A binder for this site on the antibiotic biosynthesis monooxygenase from Acetobacteraceae had to cover a helical surface of small and aliphatic side chains while accommodating the charged residues and backbone polar groups around it. The starting point was a helical minibinder of 70 residues. All structures and binding effects described here were computed, and none was measured.

Target sequence: MSERTAFVVIAEFVARPERMGDFLVECRADAASSVGLEPGCRSFDAVVPDDAPDHVVLYEVYDSAAAFAAHKATAHYARFAQAVAEMTVGTPVVRSCTRVG

Starting design: NKEKRIMAILKKIAKVFKRAEKAEKYLNQLRQESGTKELYEKIREETTERHTKELKALYKELKEVLKEEQ

Predicted complex (target, then binder):
Amino acid sequence: MSERTAFVVIAEFVARPERMGDFLVECRADAASSVGLEPGCRSFDAVVPDDAPDHVVLYEVYDSAAAFAAHKATAHYARFAQAVAEMTVGTPVVRSCTRVG
Amino acid sequence: NKEKRIMAILKKIAKVFKRAEKAEKYLNQLRQESGTKELYEKIREETTERHTKELKALYKELKEVLKEEQ
Repeated sequence: MSERTAFVVIAEFVARPERMGDFLVECRADAASSVGLEPGCRSFDAVVPDDAPDHVVLYEVYDSAAAFAAHKATAHYARFAQAVAEMTVGTPVVRSCTRVG
Repeated sequence: NKEKRIMAILKKIAKVFKRAEKAEKYLNQLRQESGTKELYEKIREETTERHTKELKALYKELKEVLKEEQ
């Protein structure tokens, strides 16, 4: 087992046009809380595709599946889930990924 | 042995500081948005409290190991 092996989550959201600014605030807050409060969260990055400016993609790296499960049990995750419900459209596309590089 | 236990504690302390640095980076991004003062302050206080608590526990553990003979 590689010490560099990580549990990676990629999540994509489509923000309501009038809520994109608020949603980005919530994404940044989730990033700060996750890396600050969760020992098992290695990184949490939010990006906006240049060709889809109403989309936000989160690239999240955890120590393990258990660390991601712990993330989902946090108060800041519950806050972010509420922001998704209020500020985005459609069903988020969420994928767990194997890190290959 | 005692040296291995000390090093394990020091590595945990280093990880707390590394998490604090990452949190500060993200908090600085949050602070740059208008209308975020209360949210920024809440998260900064939470992360500071968490890291302080973790460091106090690790320093107590380190002090206990340093008191031991061999």

In the starting model, the binder's first helix ran from R19, near target P39, to L30, near target V25. Its second helix lay against target A29, A32, G36 and L37. Each variant was made from the best design so far and compared with it.

Under A23I/Y26A/R50K, predicted affinity for the target fell sharply, and no reliable pose emerged. Binder A23 had grazed target A32, V35 and G36, while R50 had hydrogen-bonded to the backbone of target L37. Binder Y26 had covered target A31, A32 and V35 and hydrogen-bonded to D45 and the F44 backbone. Alanine could offer neither bond, although the swaps could not be judged separately.

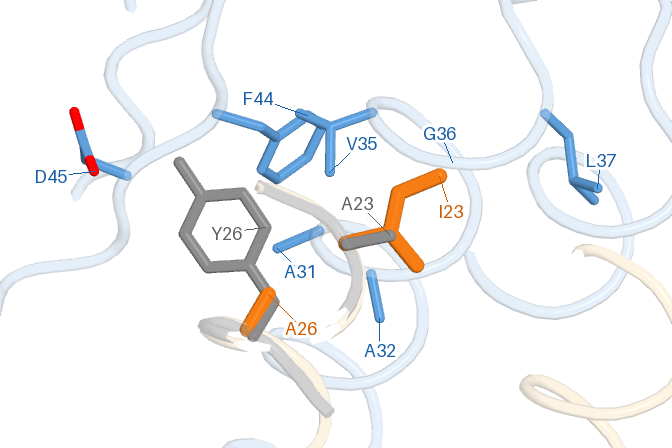
Y26A and A23I laid onto the earlier pose near target A31, A32, V35 and D45, with old side chains gray, new ones orange and target residues blue. Throughout, dashed lines are the polar contacts of just the one model drawn; the text counts only contacts that most of the models share.

There was reason to expect that L30D/I43Y would make binding far weaker. Binder L30 had rested on target V25 and A29, and I43 in the second helix on target A29 and A32. The variant could not be placed with confidence, perhaps because a carboxylate or a bulky ring suited this nonpolar patch poorly.

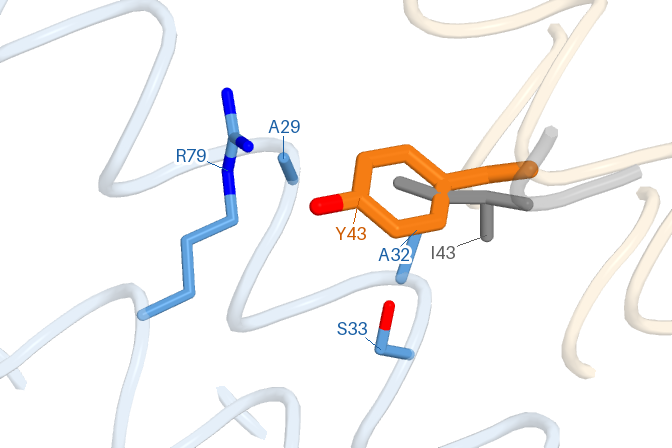
I43Y beside target A29, A32, S33 and R79.

With Y26I/I43S in place, the target was predicted to be engaged far less well, in no dependable orientation. The swaps removed the tyrosine's hydrogen-bonding group and shortened binder residue 43, plausibly weakening the hold of both helices around target A32.

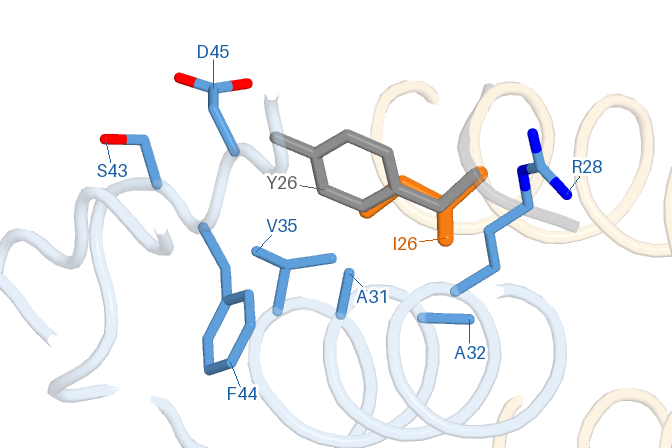
Y26I superimposed on the earlier pose near target A31, A32, V35, F44 and D45.

The binder with Y26S/R50W was a weaker predicted hit than the best design so far. Binder W50 kept the arginine's packing and backbone hydrogen bond at target L37. Binder S26, however, touched only target A32 and no longer reached F44 or D45, making it the likelier cause.

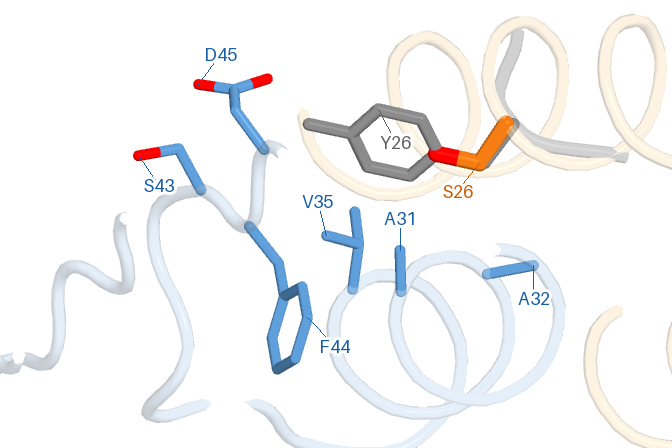
Y26S facing target A31, A32, V35, F44 and D45.

Under L30I/E33K/E46R, computed affinity dropped steeply and the pose became uncertain. Binder E33, in the loop between the helices, had formed a salt bridge with target R28, which lysine might instead repel. Altered branching at binder 30, over target V25 and A29, may also have mattered. Binder E46 had only brushed target L37.

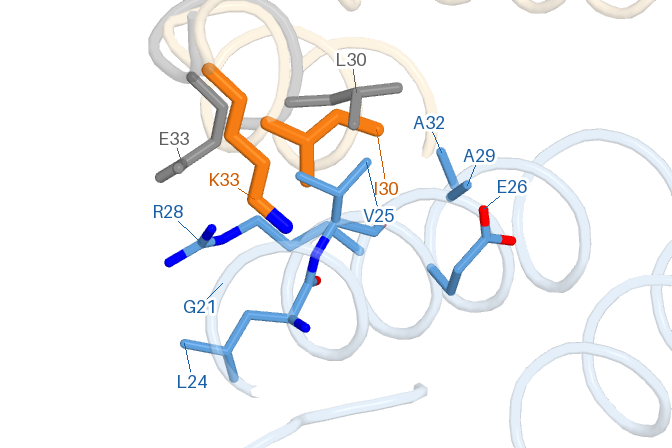
L30I and E33K overlaid on the earlier pose near target V25, R28 and A29.

K4E was expected to make binding neither stronger nor weaker. This position, early in the binder's first helix, made no lasting target contact with either charge. Binder H51 stopped packing on target G36, at no evident cost, and the starting design was retained.

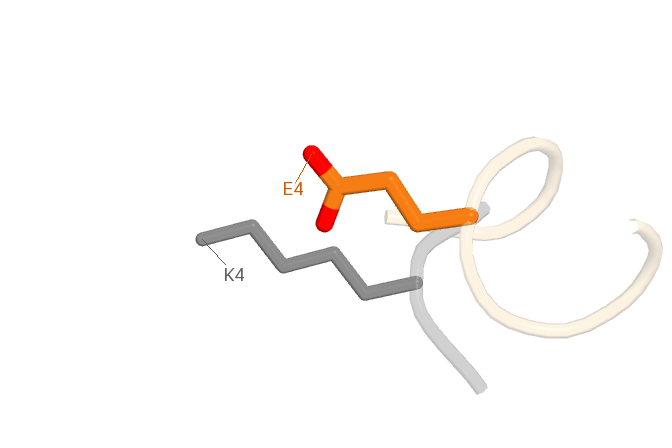
K4E, with no target residue near enough to be drawn.

With E33L in place, the modelled binder engaged the target better. Leucine gave up the salt bridge to target R28 but still packed against it and V25, and also reached L24. Binder Q29 and L30 gained packing on target R28, and the Q29 backbone hydrogen-bonded to it. Nonpolar cover, probably including the arginine's aliphatic stem, appeared to be worth more than the ion pair. This variant became the best design so far.

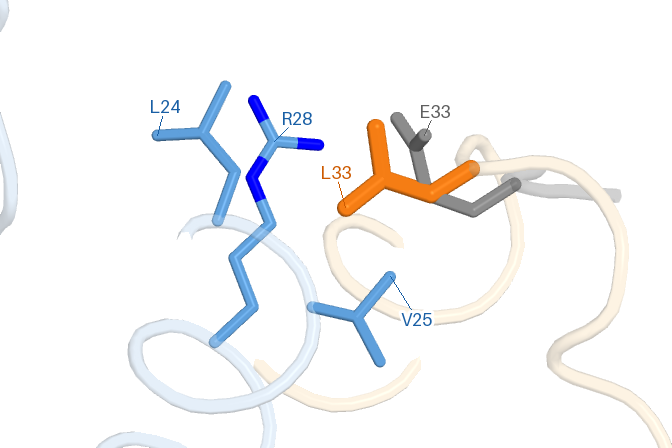
E33L against target L24, V25 and R28.

The binder with Y26N was a weaker hit in the prediction. Asparagine still touched target A31 and A32 but lost V35, F44 and D45, while binder Q29 exchanged its backbone hydrogen bond to target R28 for a side-chain one. This single swap suggested that polarity could not replace the tyrosine's reach and ring surface.

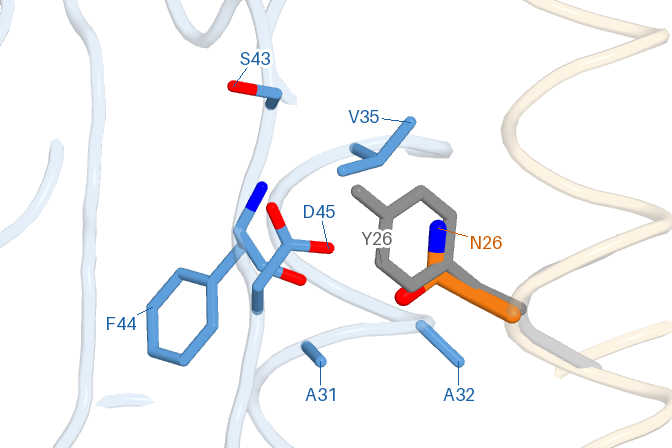
Y26N near target A31, A32, V35, F44 and D45.

Under L39W, predicted affinity went down by a large margin. Leucine, in the binder's second helix, had packed on target A29 and R79; tryptophan kept both and added V25 and E26. The contacts did not explain the loss, but they showed that touching more of the target did not guarantee a better prediction.

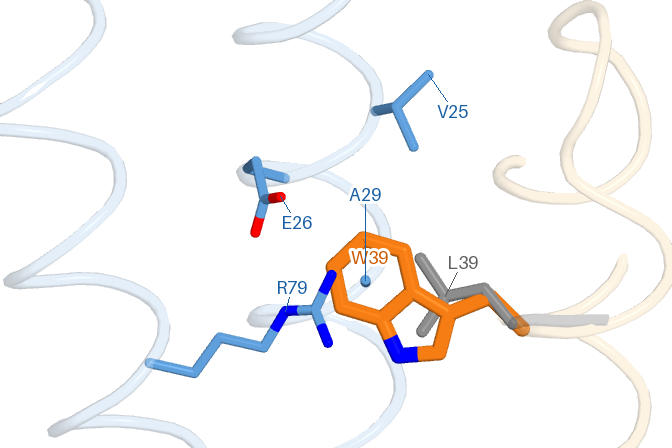
L39W among target V25, E26, A29 and R79.

There was reason to expect that R50M would weaken binding greatly, and no convincing complex was obtained. Methionine could in principle pack on target L37 but could not donate the arginine's hydrogen bond to its backbone. A wholly nonpolar side chain may have been ill suited to this end of the target helix.

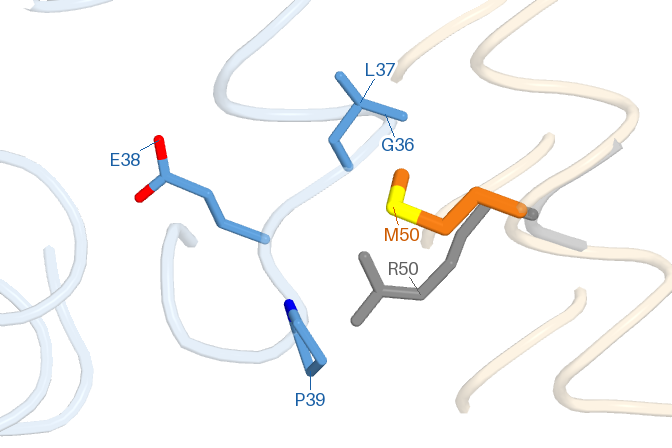
R50M placed on the earlier pose near target G36, L37, E38 and P39.

With Y26M/Q32W in place, predicted engagement was far worse and the binding mode was unresolved. Methionine lacked the ring and hydroxyl that had served target F44 and D45. Tryptophan added bulk where binder Q32 had only skimmed target R28, and its share in the loss was unknown.

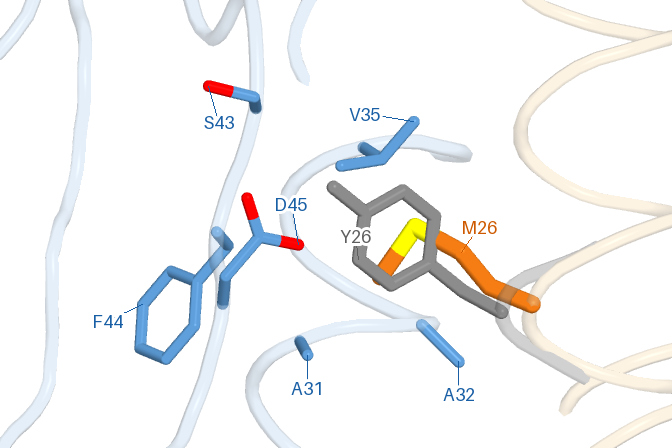
Y26M laid onto the earlier pose near target A31, V35, F44 and D45.

The binder with R19Y/K22E/Q29L was a much weaker predicted hit, without a trustworthy pose. Binder R19 and K22 had both packed on target V35 and hydrogen-bonded to the backbone of target G36 and R42, respectively, while Q29 had lain against target R28. Replacing both basic residues may have left backbone carbonyls poorly matched, but no swap was isolated.

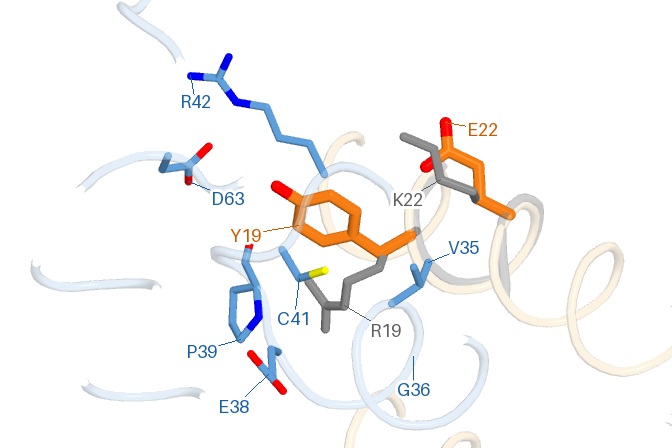
R19Y and K22E superimposed on the earlier pose near target V35, G36, P39 and R42.

Under A23M, computed affinity held steady. Methionine packed on target G36, which alanine had scarcely touched. Binder K25 also gained a salt bridge with target D45, and binder E46 packed on target L37. These additions brought no clear benefit, and the swap was not kept.

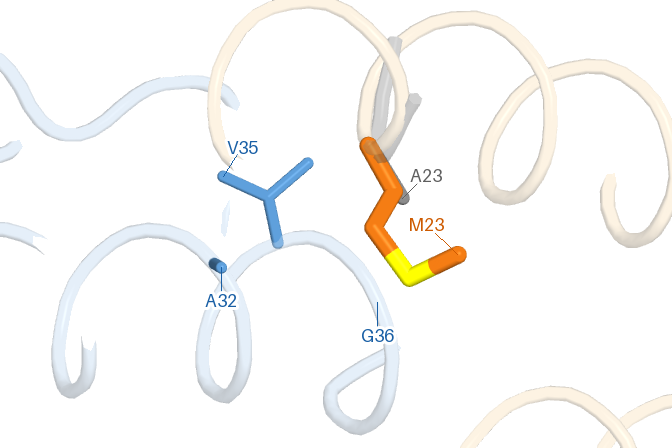
A23M beside target A32, V35 and G36.

A23W was expected to make binding much weaker, and the complex could not be modelled reliably. Since flexible methionine had been tolerated, the rigid indole was probably too large for the space over target V35 and G36.

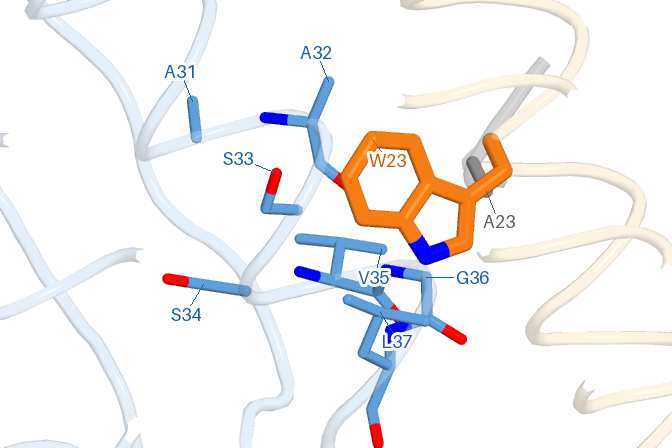
A23W overlaid on the earlier pose near target A32, V35, G36 and L37.

With Q29E/R50N in place, the target was predicted to be engaged better. Binder E29 kept the glutamine's packing and backbone hydrogen bond at target R28, now with a complementary charge. Binder N50 still packed on target L37 but lost the hydrogen bond there, so neither that bond nor the positive charge was indispensable. Unlike methionine, it remained polar. Neither swap could be credited alone, and both were carried forward.

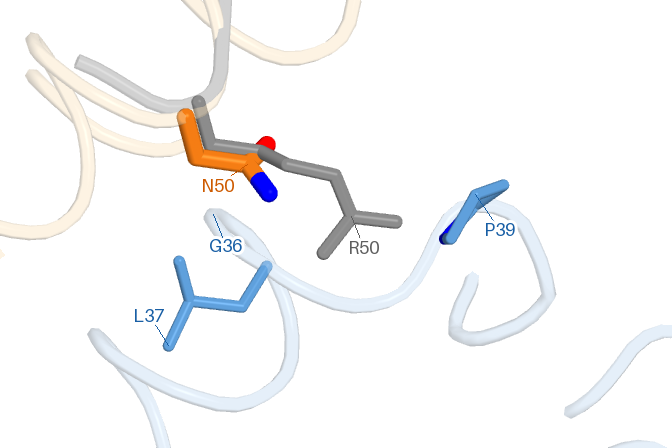
R50N next to target G36, L37 and P39.

The binder with G35A/H51L was a comparable predicted hit to the best design so far. Binder loop residue 35 made no persistent target contact in either form, and L51 replaced a hydrogen bond to the target G36 backbone with packing. Binder R19 gained hydrogen bonds to the backbone of target V35 and E38, while K22 lost its bond to target R42. The changes may have offset one another, and the variant was set aside.

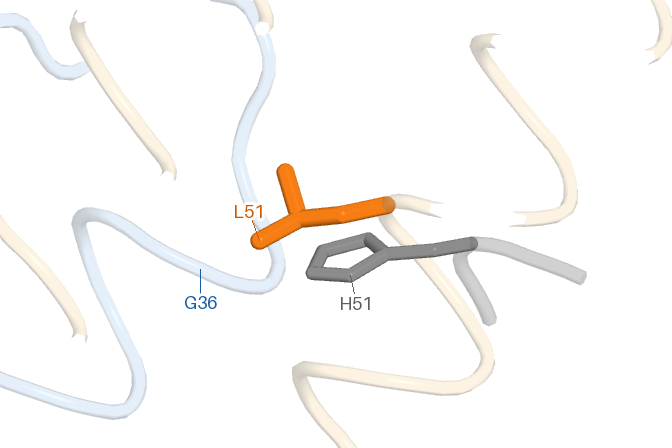
H51L beside target G36.

Under K22I/T47V/H51L, predicted affinity went up. Binder I22 kept the packing on target V35 without the bond to R42, and V47 presented a methyl in place of a hydroxyl while packing on target G36 and L37. Binder L51 only grazed target G36. Binder R19 again gained backbone bonds at target V35 and E38, though L33 lost target L24 and I43 lost target A32. A better nonpolar match at binder 22 or 47 was a plausible but untested explanation. All three swaps were kept.

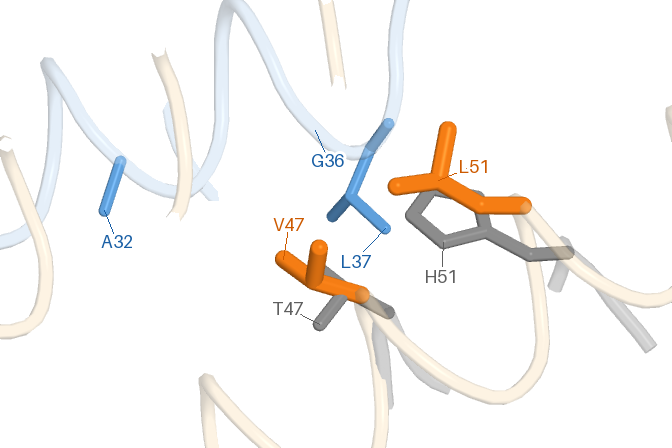
T47V and H51L near target A32, G36 and L37.

There was reason to expect that R19M/Y26I/I43W would make binding far weaker, and no credible pose remained. The swaps removed the hydrogen-bonding groups of binder R19 and Y26 together and put a large ring where I43 had met target A29. Any of these could have contributed.

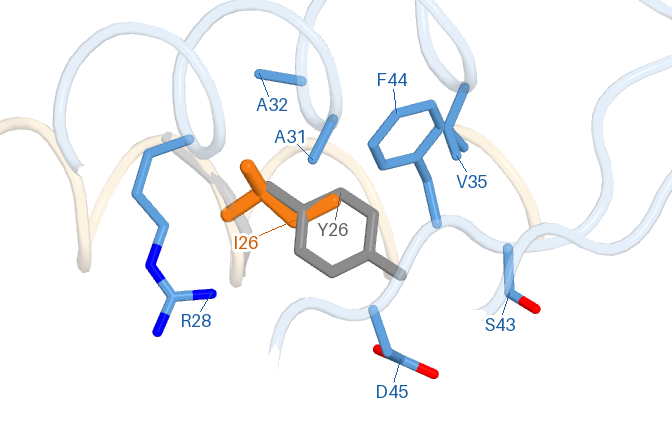
Y26I placed on the earlier pose near target A31, A32, V35, F44 and D45.

The best design overall carried K22I/Q29E/E33L/T47V/R50N/H51L and was predicted to bind far better than the starting design, with a confidently modelled interface. In that model, binder E29 formed a salt bridge with target R28, and N50 hydrogen-bonded to the backbone of target G36.

Final design: NKEKRIMAILKKIAKVFKRAEIAEKYLNELRQLSGTKELYEKIREEVTENLTKELKALYKELKEVLKEEQ

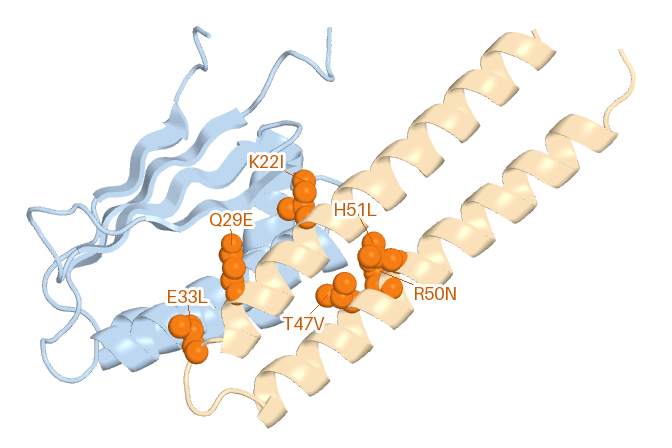
The final complex, with the target pale blue, the binder pale orange and side chains that differ from the start as orange spheres.

The predictions favored tyrosine at binder 26, spanning target A31, A32 and V35 and hydrogen-bonding to F44 and D45; every variant that replaced it fared worse. Arginine at binder 19 supplied hydrogen bonds to the target backbone at V35, G36 and E38, though it was never swapped alone. Moderate aliphatic side chains at binder 22, 27, 30, 33, 39, 43 and 47 covered the target helix from V25 to L37, with direct evidence for leucine at 33 and 39. The favored design also had an acid at binder 29, facing target R28, and a polar residue at 50, although these arrived together. The predictions disfavored tryptophan at binder 23 or 39 and methionine at 50. Less certainly, because other swaps accompanied them, they argued against an acid at binder 30, a base at 33 and an aromatic ring at 43.